# Nanobody variants against a bacterial acylphosphatase

The target, a bacterial acylphosphatase: MNSSEKTYIKKYLSHGRVQGVGYRQFVHSTARKLALCGTVRNLPTGTVETLAYGPQSALNELLQALKKGPPAAEVSTVTITSDKQTTEKNWNDFTILY

The starting nanobody, numbered sequentially rather than by an antibody scheme: QVQLVESGGGLVQPGGSLRLSCVDSRSLVSKAVLNWYRQAPGKERELVAALFRDGGTYYADSVKGRFTISRDNAKNTVYLQMRDLKPEDTAVYYCNLFNSETNEDSPWGQGTQVTVSS

Every structure and binding outcome described here was predicted by computation, and none was measured.

## CDR2 and the middle of CDR3

The first variant was Thr57Leu/Tyr58Ala/Ser100Thr. In CDR2, Thr57 grazed target Glu5 and Tyr58 rested on target Ala35; in CDR3, Ser100 hydrogen-bonded to target Glu61 and, backbone to backbone, to Ala65. Computed binding went up, and all three replacements entered the incumbent, the best design so far. Leu57 and Ala58 made only light contact, while Thr100 kept both bonds and added packing against Ala65, plausibly through its methyl group. Binder Asn35 also gained a hydrogen bond to the backbone of target Lys33. No replacement could be credited alone.

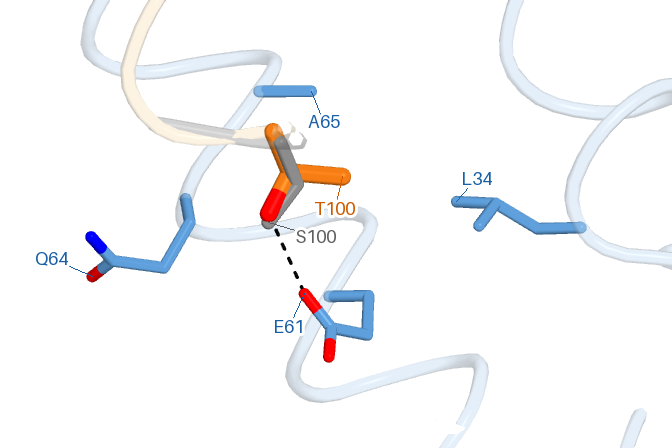
Ser100Thr beside target Leu34, Glu61, Gln64 and Ala65, with the old side chain gray, the new one orange and target residues blue. These views use one predicted model apiece and draw its polar contacts as dashes; the text goes by what most predictions agree on, which may be fewer bonds.

Gly56Ala/Thr100Leu changed a CDR2 glycine that brushed target Ser57, along with the new threonine against target Glu61 and Ala65. The predicted effect was strongly negative. The nanobody could not be placed reliably; leucine may have been too bulky, or the loop may have needed glycine's flexibility.

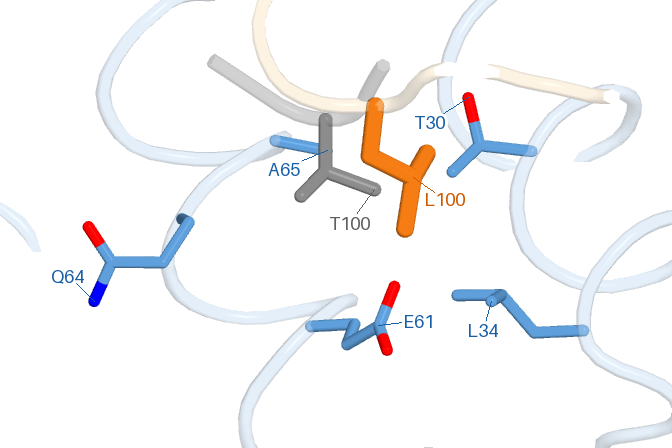
Thr100Leu among target Thr30, Leu34, Glu61 and Ala65.

Asn35Thr/Asp54Thr/Thr100Arg altered hydrogen-bonding partners of the target's Lys33 backbone, Ser57 and Glu61, respectively. It was predicted to bind far worse, with no dependable docking. Arginine might have paired with Glu61, but perhaps lacked room, and the other replacements could equally have been responsible.

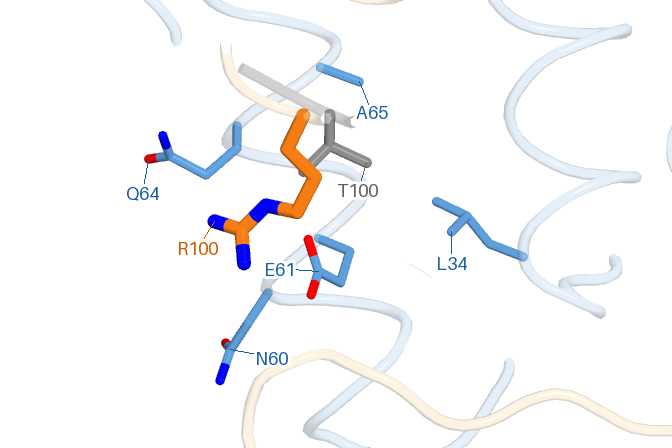
Thr100Arg, laid onto the incumbent's pose, near target Leu34, Glu61 and Ala65.

Next came Gly56Asn/Asn103Phe. Gly56 skimmed target Ser57, while CDR3's Asn103 lay against target Phe26, Ala65 and Lys68 and hydrogen-bonded to the backbone of Ala65 and Gly69. Computed binding fell sharply, leaving the complex uncertain. A phenyl ring cannot reproduce an amide's hydrogen bonds, although losing the glycine may also have mattered.

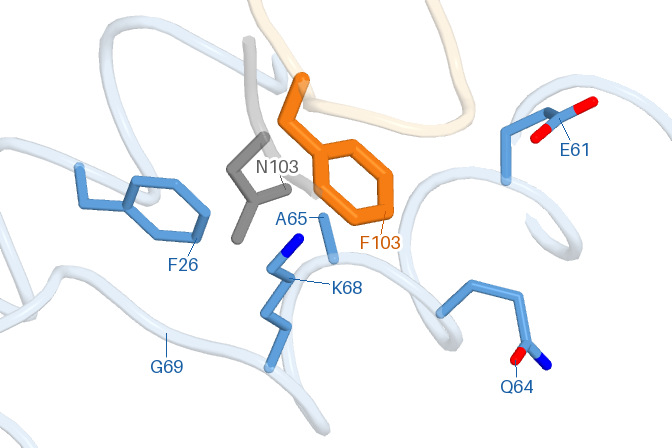
Asn103Phe near target Phe26, Ala65, Lys68 and Gly69.

## The Glu61 helix and the surrounding rim

Phe52Ser/Arg53Asp addressed neighboring CDR2 residues. Phe52 sat against target Leu34, Ser57, Ala58 and Glu61, and Arg53 held Glu61 through packing, a backbone hydrogen bond and a salt bridge. The pair was computed to be highly unfavorable. No convincing complex emerged, probably because it removed a large nonpolar surface and put a negative charge beside the glutamate.

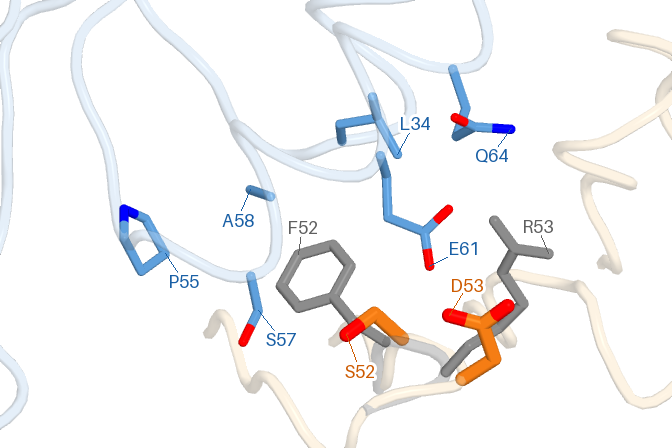
Phe52Ser/Arg53Asp, laid onto the incumbent's pose, facing target Leu34, Ser57, Ala58 and Glu61.

Thr102Arg replaced a CDR3 residue that only just reached target Lys68. Computed binding went down. The arginine found no lasting partner, binder Thr100 and Asn103 lost their hydrogen bonds to the backbone of target Ala65, and binder Arg53 no longer lay against Glu61. A positive charge near the lysine may have displaced the loop.

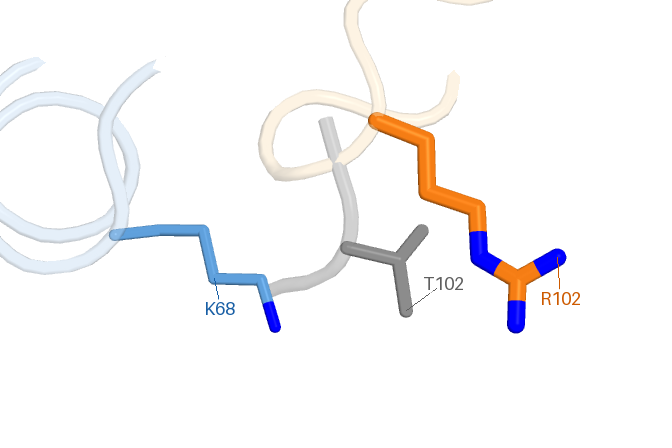
Thr102Arg beside target Lys68.

In Leu57Ala/Tyr59Arg/Thr100Gly, the two CDR2 residues had been peripheral, Leu57 near target Glu5 and Pro55 and Tyr59 near Met1, whereas Thr100 had been bonded to Glu61 and Ala65. Predicted binding was essentially unchanged, so the incumbent stayed. Ala57 remained peripheral, Arg59 had no consistent partner, Gly100 lost the threonine's bonds, and binder Asn103 loosened from Ala65 and Lys68. Possibly in compensation, binder Leu47 and Asp105 settled against target Lys33, and binder Asp61 formed a salt bridge with target Lys89. The hydroxyl at position 100 was apparently dispensable in this setting.

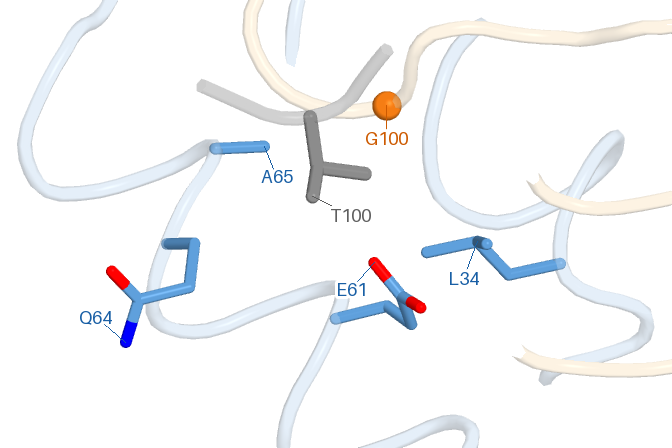
Thr100Gly near target Leu34, Glu61, Gln64 and Ala65.

Asp54Tyr/Tyr59Phe/Phe98Tyr changed the hydrogen-bond partner of target Ser57, the light contact with Met1, and a CDR3 ring lying across target Thr30, Lys33 and Leu34. This variant was predicted to bind much worse. Phe59 gained a backbone hydrogen bond to target Asn2, but Tyr54 made no stable contact, Tyr98 lost its packing against Thr30, and binder Thr100 and Asn103 let go of the Ala65 backbone. A gain at the target's terminus seemingly could not offset losses along its helices.

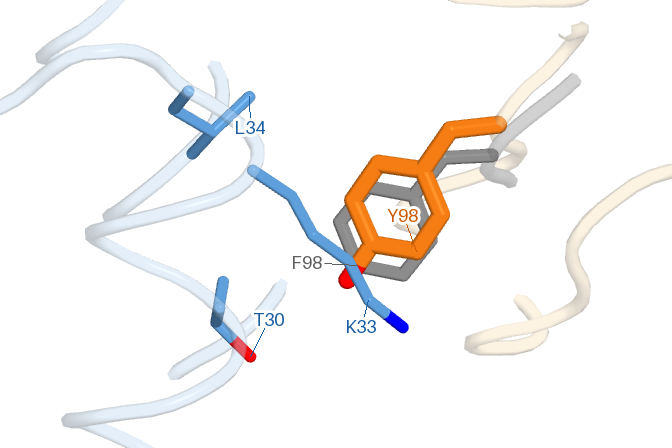
Phe98Tyr against target Thr30, Lys33 and Leu34.

Phe52Lys/Leu57Trp/Glu101Thr combined the ring against target Leu34 and Ala58 with two edge residues, Leu57 near target Glu5 and Pro55 and Glu101 near Gln64 and Lys68. The predicted effect was large and negative, and the binding arrangement became unreliable. Putting a charge in the ring's largely nonpolar site was a likely, though unisolated, cause.

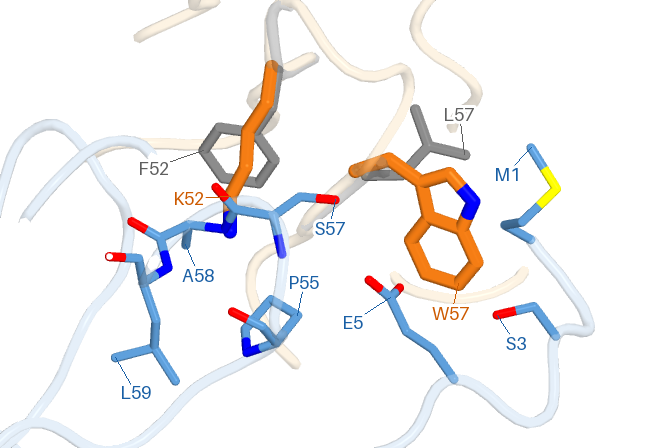
Phe52Lys/Leu57Trp, laid onto the incumbent's pose, near target Glu5, Pro55, Ser57 and Ala58.

## CDR2 and the patch around Leu34

Tyr59Leu, on its own, replaced the tyrosine that grazed target Met1. It was computed to be favorable and joined the incumbent. The leucine had no persistent contact with the target, so contacts did not explain the gain.

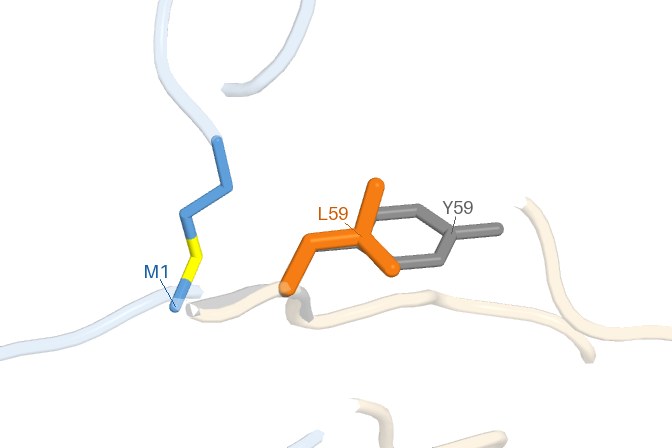
Tyr59Leu with target Met1.

Another single replacement, Phe52Gln, exchanged the ring lying against target Leu34, Ser57, Ala58 and Glu61 for an amide. Computed binding dropped steeply, and no trustworthy complex was obtained. This isolated position 52: a flexible polar side chain presumably could not replace the ring's broad nonpolar face.

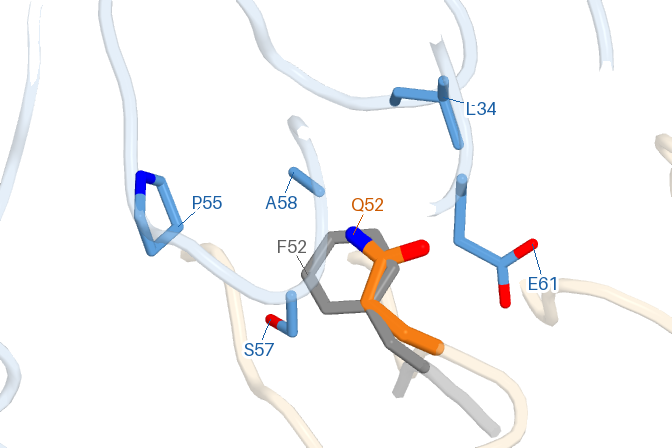
Phe52Gln facing target Leu34, Ser57, Ala58 and Glu61.

Val33Asn/Leu59Ile involved a CDR1 valine nestled against target Leu34 and Glu61, and the leucine that had no regular partner. The variant was predicted to bind far worse, and its placement was unresolved. Suspicion fell mainly on Asn33, which brought a polar group to the same leucine that binder Phe52 and Phe98 covered.

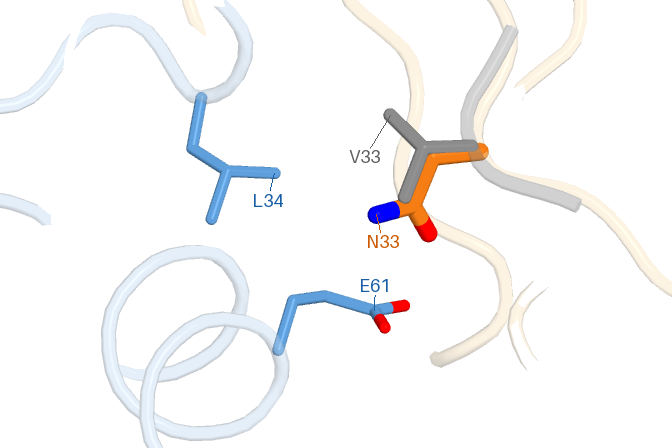
Val33Asn, laid onto the incumbent's pose, beside target Leu34 and Glu61.

Phe52Tyr/Ala58Gly/Phe98Gly altered both of those rings on target Leu34, plus the alanine that brushed target Ala35. The combination was computed to be very unfavorable, without a credible binding mode. Deleting the ring at 98 probably uncovered the patch, so this said little about tyrosine at 52 alone.

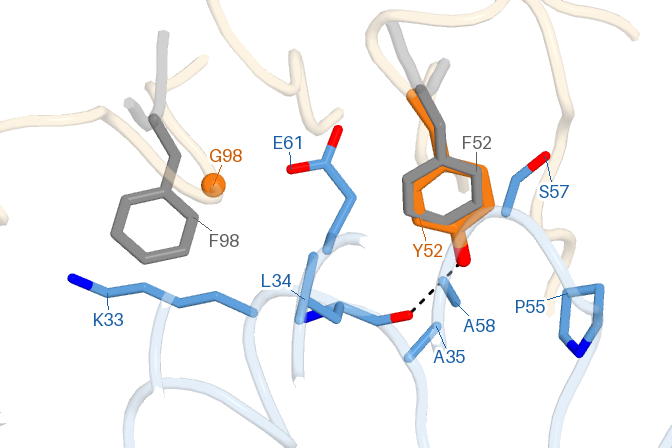
Phe52Tyr/Phe98Gly around target Lys33, Leu34, Ala58 and Glu61.

In Leu57Thr/Leu59Ile, Leu57 had by then been skimming target Met1 and Pro55, and Leu59 still lacked a regular partner. The predicted effect was positive, and both replacements were carried forward. The restored Thr57 lightly touched target Glu5 and Pro55, while Ile59 stayed clear. Contacts gave no explanation, though both β-branched residues might have suited the nanobody's own strand. Tolerance of Ile59 here further implicated Val33Asn in the earlier loss.

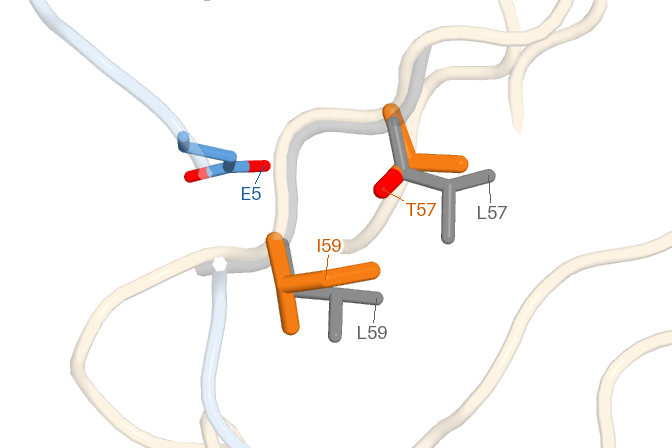
Leu57Thr/Leu59Ile with target Glu5.

Arg53Lys kept the positive charge on the residue that gripped target Glu61 by salt bridge, packing and backbone hydrogen bond. Computed binding went down a long way. Lysine retained the salt bridge and hydrogen-bonded to target Gln64, but lost the other interactions. Binder Phe52 also came away from Glu61, and Thr100 lost its backbone bond to Ala65. Arginine's shape, beyond its charge, appeared to keep both loops seated.

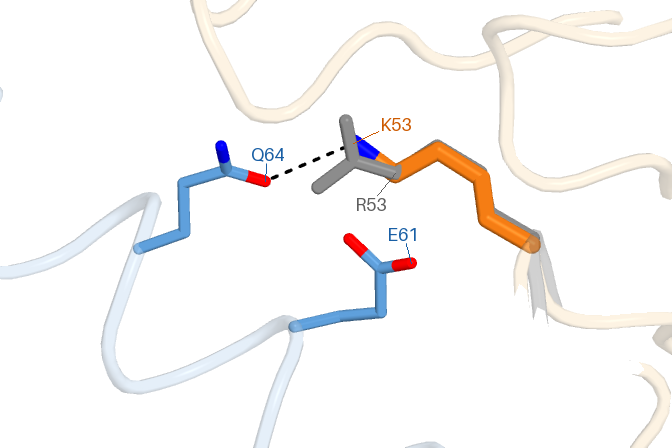
Arg53Lys beside target Glu61 and Gln64.

## CDR3 from Lys33 to Gly69

Phe98Asp/Thr100Val/Asp105Val changed the ring over target Thr30, Lys33 and Leu34, the threonine bonded to Glu61, and the aspartate salt-bridged to Lys33. The predicted effect was severely negative, with no well-defined complex. The set put a charge on a nonpolar patch and stripped polar groups from two polar contacts, any of which could have contributed.

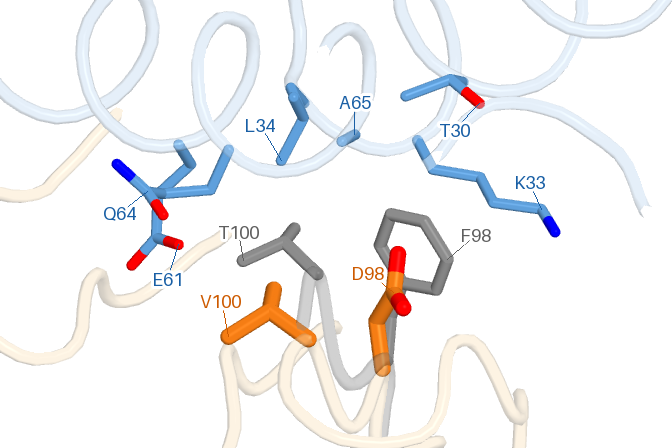
Thr100Val/Phe98Asp, laid onto the incumbent's pose, near target Lys33, Leu34, Glu61 and Ala65.

Asp54Phe/Glu101Thr/Asn103Tyr replaced the partner of target Ser57, a glutamate just reaching Lys68, and the amide bonded to the backbone of Ala65 and Gly69. It was predicted to bind much worse and could not be docked with confidence. Bulky rings probably fitted poorly where short polar side chains had made close hydrogen bonds.

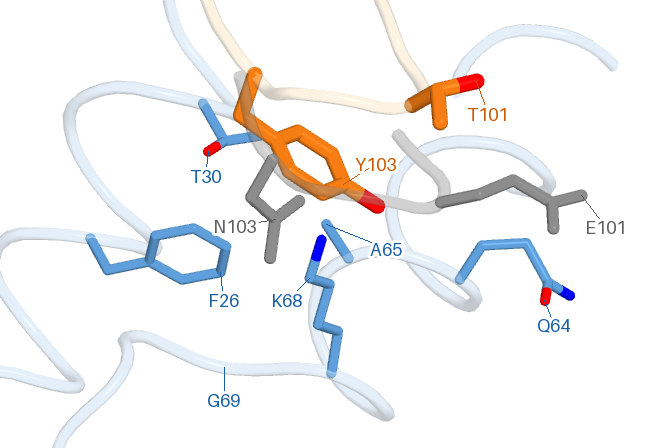
Asn103Tyr/Glu101Thr near target Phe26, Ala65, Lys68 and Gly69.

Glu101Asp/Asn103Thr/Asp105Ala shortened the glutamate near target Lys68, the amide bonded to Ala65 and Gly69, and the partner of Lys33. The variant was computed to be unfavorable. Asp101 stayed marginal, Thr103 kept the packing against Phe26, Ala65 and Lys68 without the hydrogen bonds, and Ala105 only grazed Lys33. The retained packing may have limited the cost of losing those polar interactions.

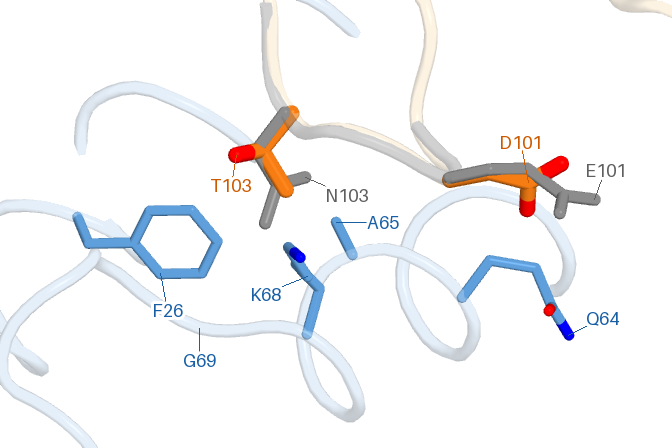
Asn103Thr/Glu101Asp beside target Phe26, Gln64, Ala65 and Lys68.

Gly56Tyr/Asn103Ser enlarged the glycine near target Ser57 and shrank the asparagine lying among Phe26, Ala65, Lys68 and Gly69. Computed binding fell heavily. Tyr56 packed against target Pro55 and Ser57, but Ser103 kept only Phe26. Binder Phe52 and Arg53 lost their packing on Glu61, and Arg53 its backbone bond, suggesting that the new ring may have levered CDR2 away.

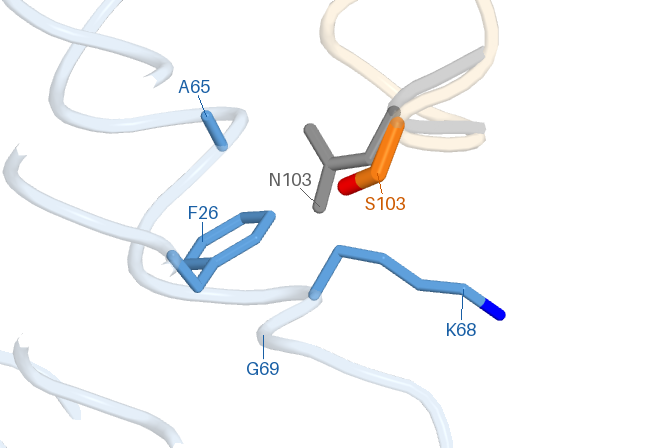
Asn103Ser near target Phe26, Ala65, Lys68 and Gly69.

## The whole interface

The best design overall came from the Leu57Thr/Leu59Ile variant and differed from the start by Tyr58Ala/Tyr59Ile/Ser100Thr. It was predicted to bind far better than the starting nanobody, with a confidently modelled interface.

Its sequence: QVQLVESGGGLVQPGGSLRLSCVDSRSLVSKAVLNWYRQAPGKERELVAALFRDGGTAIADSVKGRFTISRDNAKNTVYLQMRDLKPEDTAVYYCNLFNTETNEDSPWGQGTQVTVSS

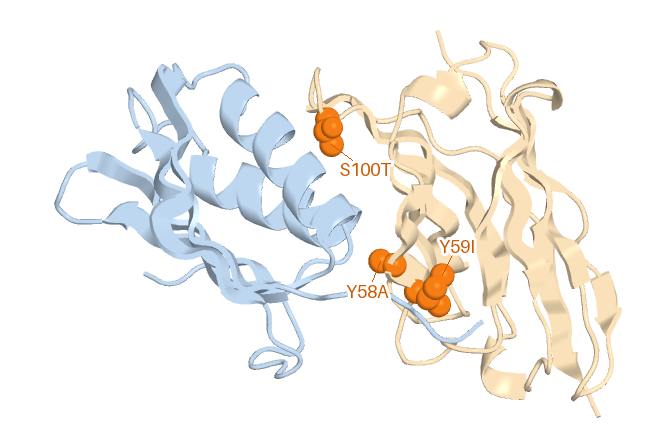
The final complex, with the target pale blue, the binder pale orange and side chains that differ from the start as orange spheres.

The predictions favored nonpolar cover for target Leu34 and its neighbors, supplied by binder Val33, Phe52 and Phe98, and specifically arginine at binder position 53 against target Glu61. The evidence was cleanest for Phe52 and Arg53, each of which was replaced alone.

Around that center, they favored short polar binder residues: Asp54 for target Ser57, Asn103 for the backbone of Ala65 and Gly69, Asn35 and Asp105 for Lys33, and a small residue at 100, with threonine in the best design. From the framework, binder Leu47 met target Ala35 and binder Asp61 paired with target Lys89. Binder positions 57 to 59 offered room for improvement despite little direct contact, ending as threonine, alanine and isoleucine.

The predictions argued against lysine at binder position 53, glutamine at 52 and arginine at 102. With less certainty, because the replacements came in groups, they also disfavored other polar or charged residues over target Leu34, bulky side chains at binder positions 54, 100 and 103, and any of the replacements tried for binder Gly56.